The target was a DNA-binding MarR family transcriptional regulator from Micrococcales.

Target sequence: MGQAGGGQESRQDGTARRDAAGAADRARGADASGEATAEAGGEHPVGYWYPEHDSAIDVLTALRTYQAAHGDMRRRMSAGMDMNTTDLAALRYVIAHERHGEPLTPLGLARLLRISGASSSKLLDRLTASGHLQRVPNPHDRRSSVVVATEHGHTEVRERLDGLHARMQEAAEQVPEEARGEVAAFLRRIAGVLDAEITSDSPLSPVTRSPAPQRPSPRRG

Starting minibinder sequence: SDEEEIEEFAKKVLEILKDLPPEDREELDKEISEFSSSSDDLEELRSFVRRAIFFLEFEGGGGELSKEDKEFLLAIIEDAIREIRRR

Modelled complex:
Amino acid sequence: MGQAGGGQESRQDGTARRDAAGAADRARGADASGEATAEAGGEHPVGYWYPEHDSAIDVLTALRTYQAAHGDMRRRMSAGMDMNTTDLAALRYVIAHERHGEPLTPLGLARLLRISGASSSKLLDRLTASGHLQRVPNPHDRRSSVVVATEHGHTEVRERLDGLHARMQEAAEQVPEEARGEVAAFLRRIAGVLDAEITSDSPLSPVTRSPAPQRPSPRRG
Amino acid sequence: SDEEEIEEFAKKVLEILKDLPPEDREELDKEISEFSSSSDDLEELRSFVRRAIFFLEFEGGGGELSKEDKEFLLAIIEDAIREIRRR
Repeated sequence: MGQAGGGQESRQDGTARRDAAGAADRARGADASGEATAEAGGEHPVGYWYPEHDSAIDVLTALRTYQAAHGDMRRRMSAGMDMNTTDLAALRYVIAHERHGEPLTPLGLARLLRISGASSSKLLDRLTASGHLQRVPNPHDRRSSVVVATEHGHTEVRERLDGLHARMQEAAEQVPEEARGEVAAFLRRIAGVLDAEITSDSPLSPVTRSPAPQRPSPRRG
Repeated sequence: SDEEEIEEFAKKVLEILKDLPPEDREELDKEISEFSSSSDDLEELRSFVRRAIFFLEFEGGGGELSKEDKEFLLAIIEDAIREIRRR
């Protein structure tokens, strides 16, 4: 029994996403030469809600940008919206199962990726055509096939692991050395703030006028 | 000493993989011991493992590696050992 019982094993995907494609376009397309800035004192959190000369605003704005980028990356990986992300997950599952002597059938892969059999077949066709995977006869049922990774598939996985680390390390190295400790300390402090908010668990005070709060949840099973 | 570095590396990797079957862990321990007769090769392997763990943890949002991540890590470590040995 080795675990802390922190039962927050969360698989995530159920996070509702905001469809913000149009909003992102407006926010972006207006930066440079239009009269994009709404009238002085506009909606941008930096301009109206925070003092203009407070450099802490820049830090909080940067943190929000990072949170959005990381959330977008994770959401694409979990939802399978980026085909390259799902392809990489497929390669990882195929490699792991081949190592254990239990190579995956196409149906087994579809179940691990949580995609339909039709989507798995299209993914397998694409990765076979690109030379990352191949189908071989199932050693236990020669009328069916299993999936294994080619040497190119193994190499691509390793290169993807190296590439992200290298780019993240390069960005960290652009921080002046004397400031790196303060950046790390700030990030740890923010993590502590977020952890304390979750564990604080103070219930909201009831309102005296009560329109529709979120429904309380005691539901039938 | 080189043997101490090899033993420390193996201990660190096997701790990450402690939830995996003992026979797989014992086999990897043996492969690391046989691989690590060269300090340059050990550093290459150590650097690869560090980068792989970073990737898996970052992709997973900073939590502990899942059992599937650990199985994948085991597989790619073995592949890296074999590749370096073939040179």

All structures and binding outcomes here came from computational prediction, and none was measured in an experiment.

## Mutant 1: Arg50 and Arg51

Changing the starting binder's arginine 50 to glutamine and arginine 51 to leucine was predicted to impair binding. In the binder's third helix, Arg50 had only grazed the target's His165, while Arg51 had lain against His165 and formed a salt bridge with the target's Asp162. The mutant could not be placed reliably on the target, so neither edit could be singled out. The starting design remained the parent.

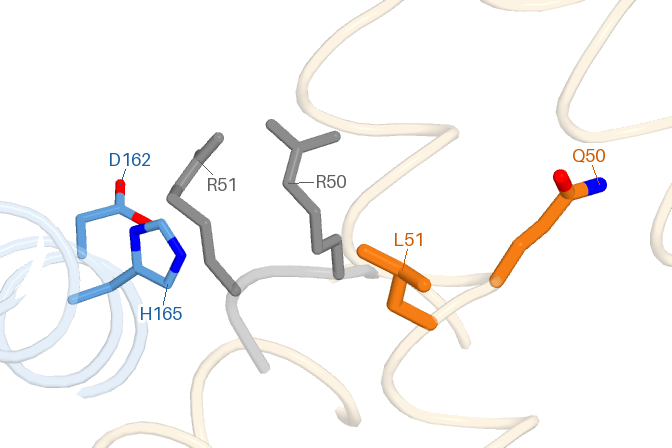
Arginine 50 to glutamine and arginine 51 to leucine, overlaid on the parent's pose near Asp162 and His165, with old side chains gray, new ones orange and target residues blue. Here and below, any dashes link polar atoms that lie close in one sampled model; only those that persist from model to model count as bonds in the text.

## Mutant 2: Ile32 and Gly61

The combination of isoleucine 32 to phenylalanine and glycine 61 to proline ranked worse and was dropped. Ile32, in the binder's second helix, had made no consistent target contact, and Gly61, in a loop, had just brushed the target's His70 and Arg74. No dependable pose emerged. A bulkier side chain or a stiffer loop might have disturbed the binder's own fold.

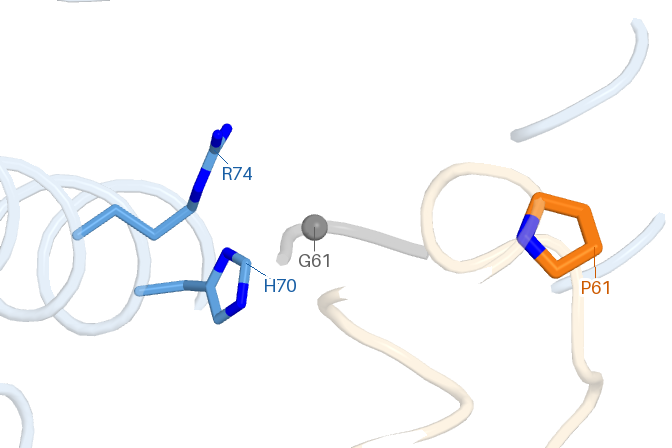
Glycine 61 to proline, overlaid on the parent's pose beside the target's His70 and Arg74.

## Mutant 3: Phe58 and Ala80

Together, phenylalanine 58 to tryptophan and alanine 80 to lysine were predicted to improve binding, and this mutant became the parent. In the third helix, Trp58 kept the old ring's contacts with the target's Leu164 and Met168, nonpolar partners suited to an indole, but gave up Met73 and His70, including a backbone hydrogen bond to the latter. Lys80, in the fourth helix, put a positive charge near the target's Arg158, where alanine had made no lasting contact.

Elsewhere, binder Leu56 met target Arg92, and binder Asp79 lost its hydrogen bond to target His154. These mixed changes did not clearly explain the gain.

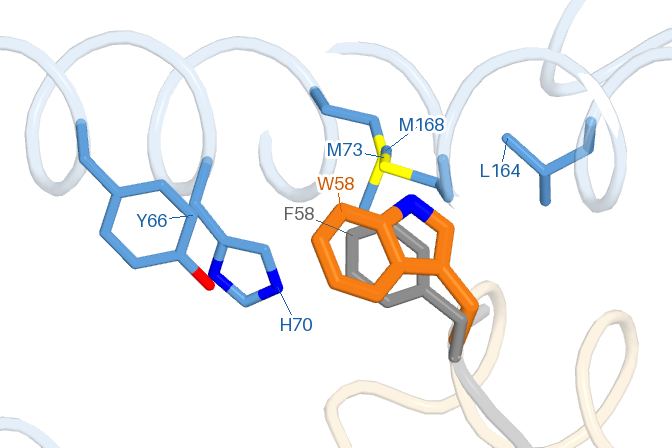
Phenylalanine 58 to tryptophan, with the target's His70, Met73, Leu164 and Met168.

## Mutant 4: Phe48

Phenylalanine 48 to tyrosine was computed to be unfavorable and was not kept. From the binder's third helix, Phe48 had rested against the target's Arg158, whereas Tyr48 only skimmed the target's Leu161. The added hydroxyl may have prevented the ring from settling against the arginine.

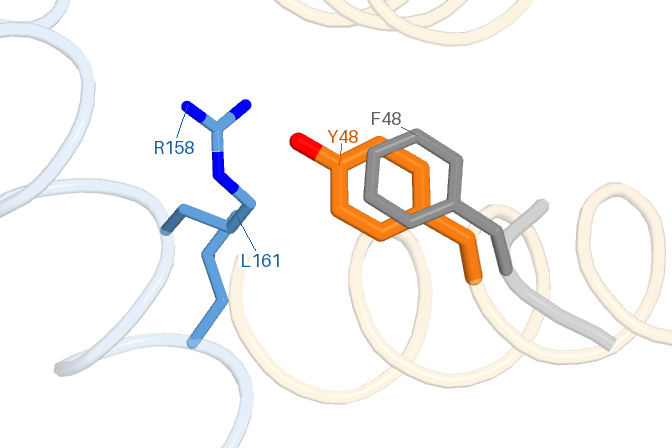
Phenylalanine 48 to tyrosine, with the target's Arg158 and Leu161.

## Mutant 5: Asp69

With aspartate 69 to asparagine, the binder ranked worse, so the parent stood. Asp69 had formed a salt bridge with the target's Arg92, and Asn69 made a hydrogen bond to it instead. Since the two side chains are nearly the same size, the lost charge attraction was the likely cost.

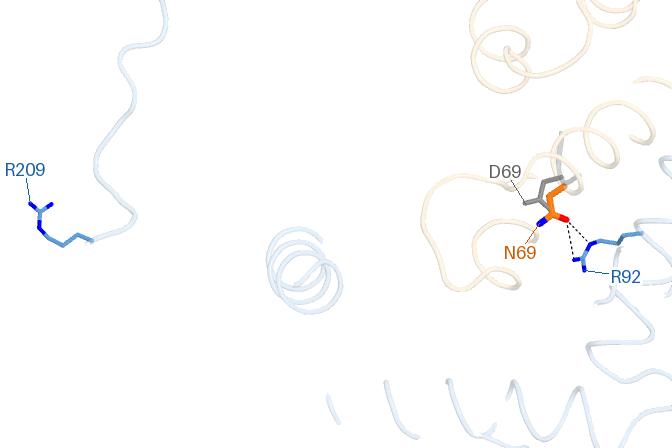
Aspartate 69 to asparagine, with the target's Arg92 and Arg209.

## Mutant 6: Glu68, Ile76 and Glu78

Glutamate 68 to methionine, isoleucine 76 to methionine and glutamate 78 to aspartate were jointly predicted to impair binding, and were set aside. Along the binder's fourth helix, Glu68 had leaned on the target's Tyr93 and Leu112, Ile76 had grazed its Leu161, and Glu78 had formed a salt bridge with its Arg99. The shorter aspartate might have reached Arg99 poorly, but the mutant's pose was too uncertain to tell.

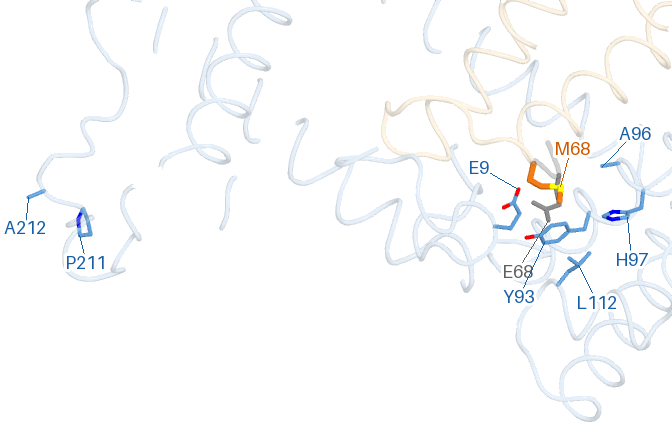
Glutamate 68 to methionine, with target residues including Tyr93, Ala96, His97 and Leu112.

## Mutant 7: Glu71

Glutamate 71 to tyrosine ranked far better and gave the next parent. In the binder's fourth helix, Glu71 had touched only the target's His100. Tyr71 spread across the target's Ala96, Arg99 and His100 and hydrogen-bonded to the histidine. A broad ring with a polar tip plausibly suited this partly nonpolar, partly polar helical surface.

The binder also shifted. Its Asp24 gained a backbone hydrogen bond with target Arg99, its Phe48 reached Leu161 and its Arg50 reached Gln169, while its Arg51, Phe54 and Leu56 left the target's His165, Met168 and Arg92, respectively.

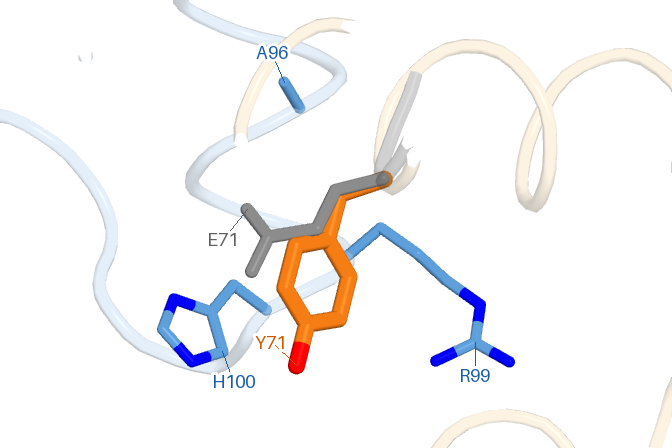
Glutamate 71 to tyrosine, with the old binder overlaid on the new pose at the target's Ala96, Arg99 and His100.

## Mutant 8: Arg51 and Glu59

Pairing arginine 51 to lysine with glutamate 59 to lysine was computed to be strongly unfavorable, and the parent was retained. Lys51 lay against the target's His165, without the arginine's salt bridge to Asp162 or its contact with Ala166. Glu59, also in the third helix, had rested on the target's Arg92 and hydrogen-bonded to His165, but Lys59 hardly reached Arg92. The pose moved, and binder Phe55 lost His165. Repulsion between Lys59 and Arg92 may have contributed, though neither edit was tested alone.

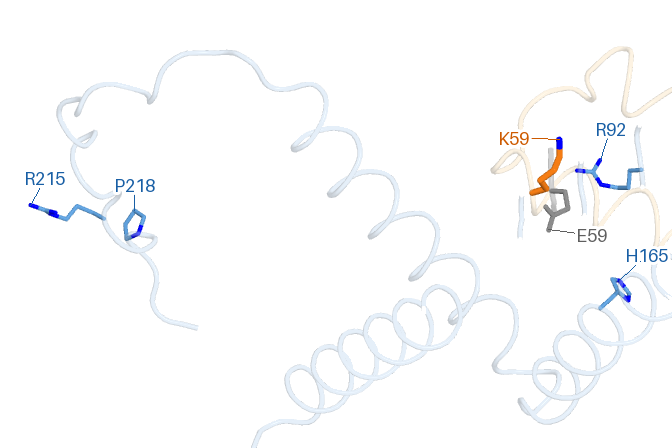
Glutamate 59 to lysine, with target residues including Arg92 and His165.

## Mutant 9: Phe48 and Leu56

Phenylalanine 48 to tyrosine, now accompanied by leucine 56 to phenylalanine, ranked far worse and was discarded. Tyr48 traded the target's Arg158 and Leu161 for Asp162. Nearby in the third helix, Phe56 sat against the target's Arg92, which leucine had only brushed, and binder Phe72 gained target Leu161, but these additions did not compensate. As in mutant 4, tyrosine left Arg158, suggesting that the site preferred a plain ring, although Phe56 may have shared the cost.

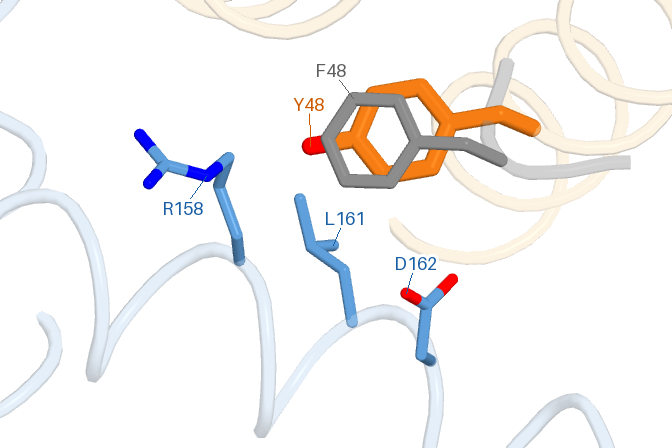
Phenylalanine 48 to tyrosine, with the target's Arg158, Leu161 and Asp162.

## Mutant 10: Phe55

A large loss of binding was predicted for phenylalanine 55 to arginine, which was not adopted. From the binder's third helix, Phe55 had nestled among the target's Leu88, Arg92, Leu161 and His165. The mutant yielded no trustworthy pose. A positive charge probably fitted badly among leucines and beside another arginine.

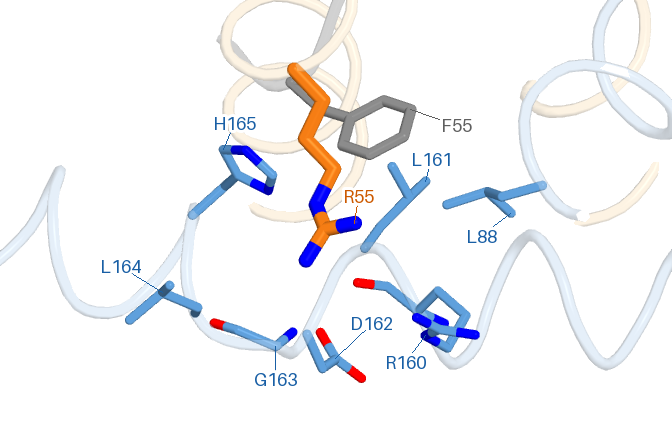
Phenylalanine 55 to arginine, overlaid on the parent's pose near target residues including Leu88, Leu161, Leu164 and His165.

## Mutant 11: Phe54

Phenylalanine 54 to tyrosine left predicted binding essentially unchanged, and the parent stayed. The ring, in the third helix, kept the target's His165 but lost Gln169. Binder Trp58 lost a hydrogen bond to His165, while binder Asp79 came against target His154. The hydroxyl seemed tolerated but found no hydrogen-bonding partner on the target.

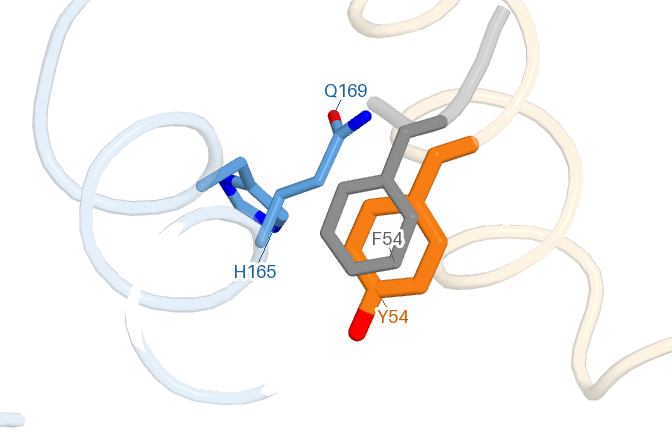
Phenylalanine 54 to tyrosine, with the target's His165 and Gln169.

## Mutant 12: Asp24 and Leu74

The mutant carrying aspartate 24 to glutamate and leucine 74 to phenylalanine ranked far worse and went no further. In the second helix, Glu24 lost the backbone hydrogen bond with the target's Arg99 and merely skimmed His100. In the fourth, Phe74 lay on Arg99 as leucine had. The binder shifted, taking its Phe48 off the target's Leu161. Larger side chains may have crowded the area around Arg99, but their separate effects were unknown.

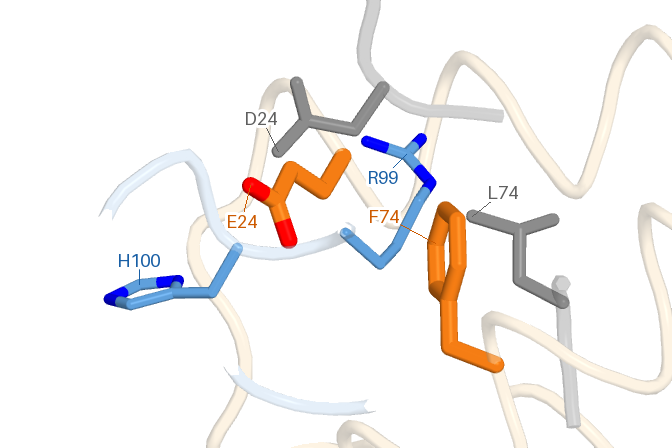
Aspartate 24 to glutamate and leucine 74 to phenylalanine, with the target's Arg99 and His100.

## Mutant 13: Glu59 and Glu78

Glutamate 59 to glutamine with glutamate 78 to arginine was predicted to impair binding severely, and neither was carried forward. Gln59 left the target's Arg92 and His165 and only brushed Met77 and Thr85. Arg78 made no stable contact where glutamate had paired with the target's Arg99, and the pose changed. Each edit removed a negative charge beside a target arginine, a plausible cause of the loss.

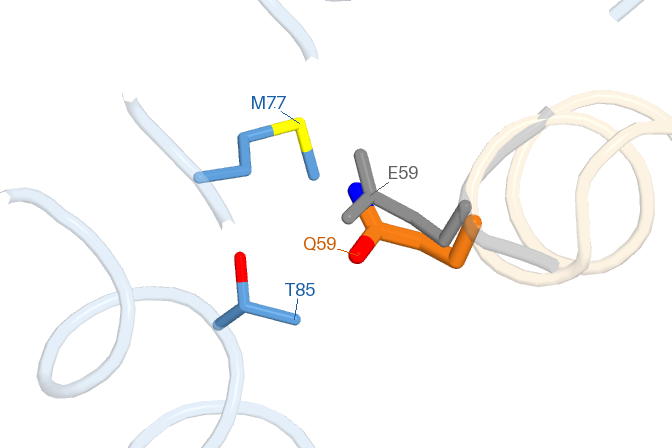
Glutamate 59 to glutamine, with the old binder overlaid on the new pose near the target's Met77 and Thr85.

## Mutant 14: Ser47, Arg51 and Phe55

Serine 47 to arginine, arginine 51 to serine and phenylalanine 55 to tyrosine were together computed to be favorable, and all passed into the new parent. All lay in the third helix, where position 47 had no consistent target contact before or after. Ser51 exchanged the salt bridge with the target's Asp162 for hydrogen bonding to the backbone of Leu164 and His165. Tyr55 kept the target's Leu88, Arg92 and Leu161, swapped His165 for Leu164, and hydrogen-bonded to Arg92.

As the pose shifted, binder Phe54 gained the target's Leu164 and Met168, while Phe48 lost Leu161. A small serine may have let the helix approach the target backbone, and tyrosine added a polar link without sacrificing the ring, but no single edit could be credited.

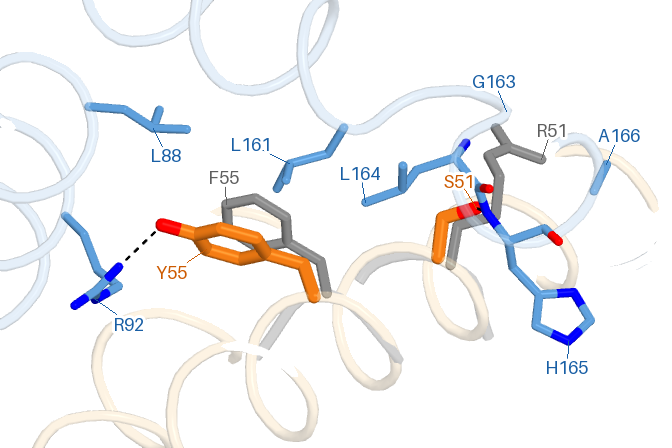
Phenylalanine 55 to tyrosine and arginine 51 to serine, with target residues including Leu88, Arg92, Leu161, Leu164 and His165.

## Mutant 15: Glu78

On its own, glutamate 78 to leucine ranked worse, leaving the parent in place. Leu78 scarcely touched the target's Arg99, glutamate's salt-bridge partner. Binder Glu27 paired with Arg99 instead, and binder Asp24 lost its backbone hydrogen bond there. Taken with the aspartate and arginine mutants, this suggested that position 78 needed both negative charge and reach.

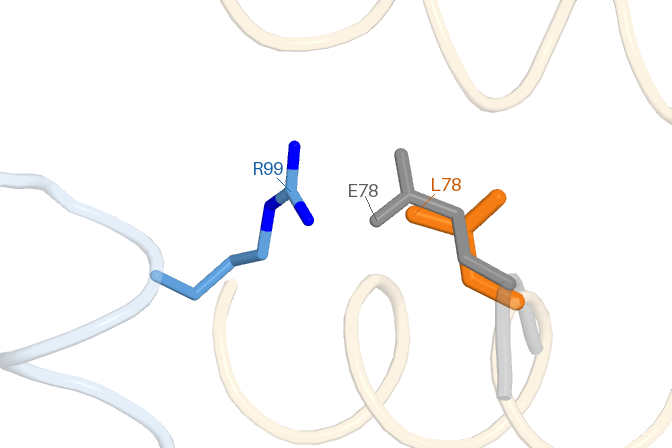
Glutamate 78 to leucine, with the target's Arg99.

## Mutant 16: Glu68

Glutamate 68 to alanine was computed to be roughly neutral and was not retained. Glu68 had lain against the target's Tyr93 and His97, hydrogen-bonding to the latter, whereas Ala68 just grazed Ala96. The glutamate's contacts apparently contributed little, or their loss was offset as binder Arg86 moved away from the like-charged Arg158 of the target.

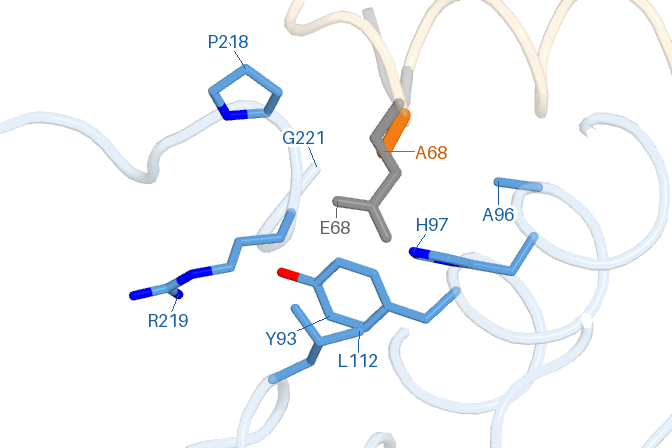
Glutamate 68 to alanine, with target residues including Tyr93, Ala96 and His97.

## Mutant 17: Asp41, Arg46 and Ile76

With aspartate 41 to glutamate, arginine 46 to glutamate and isoleucine 76 to methionine, the mutant ranked about level with the parent, which was kept. Positions 41 and 46, in the third helix, made no lasting target contact in either form. Ile76 had skimmed the target's Arg158 and Leu161, while flexible Met76 settled against Ile95, Val157 and Leu161. This added nonpolar contact brought no net predicted gain.

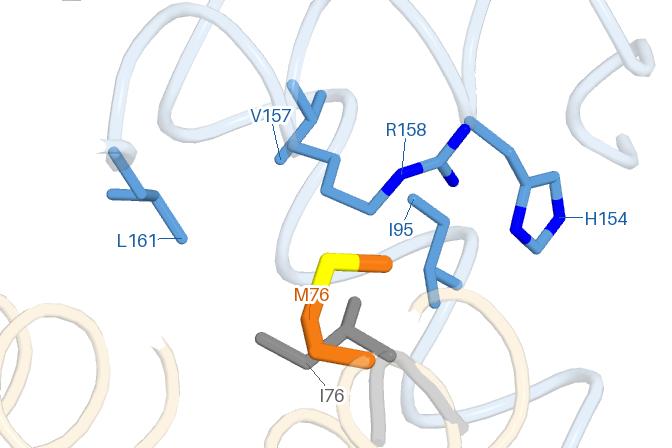
Isoleucine 76 to methionine, with the target's Ile95, His154, Val157, Arg158 and Leu161.

## What the predictions favored

Mutant 14 was the best design and ranked far better than the start, with a confidently modelled interface. It carried serine 47 to arginine, arginine 51 to serine, phenylalanine 55 to tyrosine, phenylalanine 58 to tryptophan, glutamate 71 to tyrosine and alanine 80 to lysine.

Final sequence: SDEEEIEEFAKKVLEILKDLPPEDREELDKEISEFSSSSDDLEELRRFVRSAIFYLEWEGGGGELSKEDKYFLLAIIEDKIREIRRR

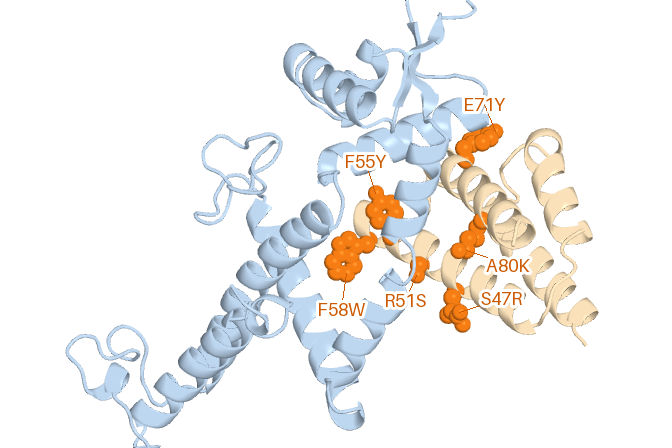
The final complex, with the target pale blue, the binder pale orange and side chains that differ from the start as orange spheres.

The predictions favored aromatic side chains along the binder's third and fourth helices. Tyr71, over the target's Ala96, Arg99 and His100, gave the clearest gain from a lone edit. Tyr55 and Phe72 shared the patch around the target's Arg92 and Leu161, Phe54 and Trp58 covered its Met168, and Phe48 met its Arg158. Beside these rings, a small polar Ser51 bonded to the target's backbone.

The target's arginines were best met with acids. Binder Glu78 paired with Arg99, and the unedited Asp79 and Glu83 paired with Arg158. Asp69 outranked its amide in an earlier parent, and mutants replacing Glu59 fared badly, though always with a second edit. Positions 54, 68 and 76 allowed some latitude. The predictions argued against arginine at binder position 55, tyrosine at 48, and giving up the negative charge at 69 or 78.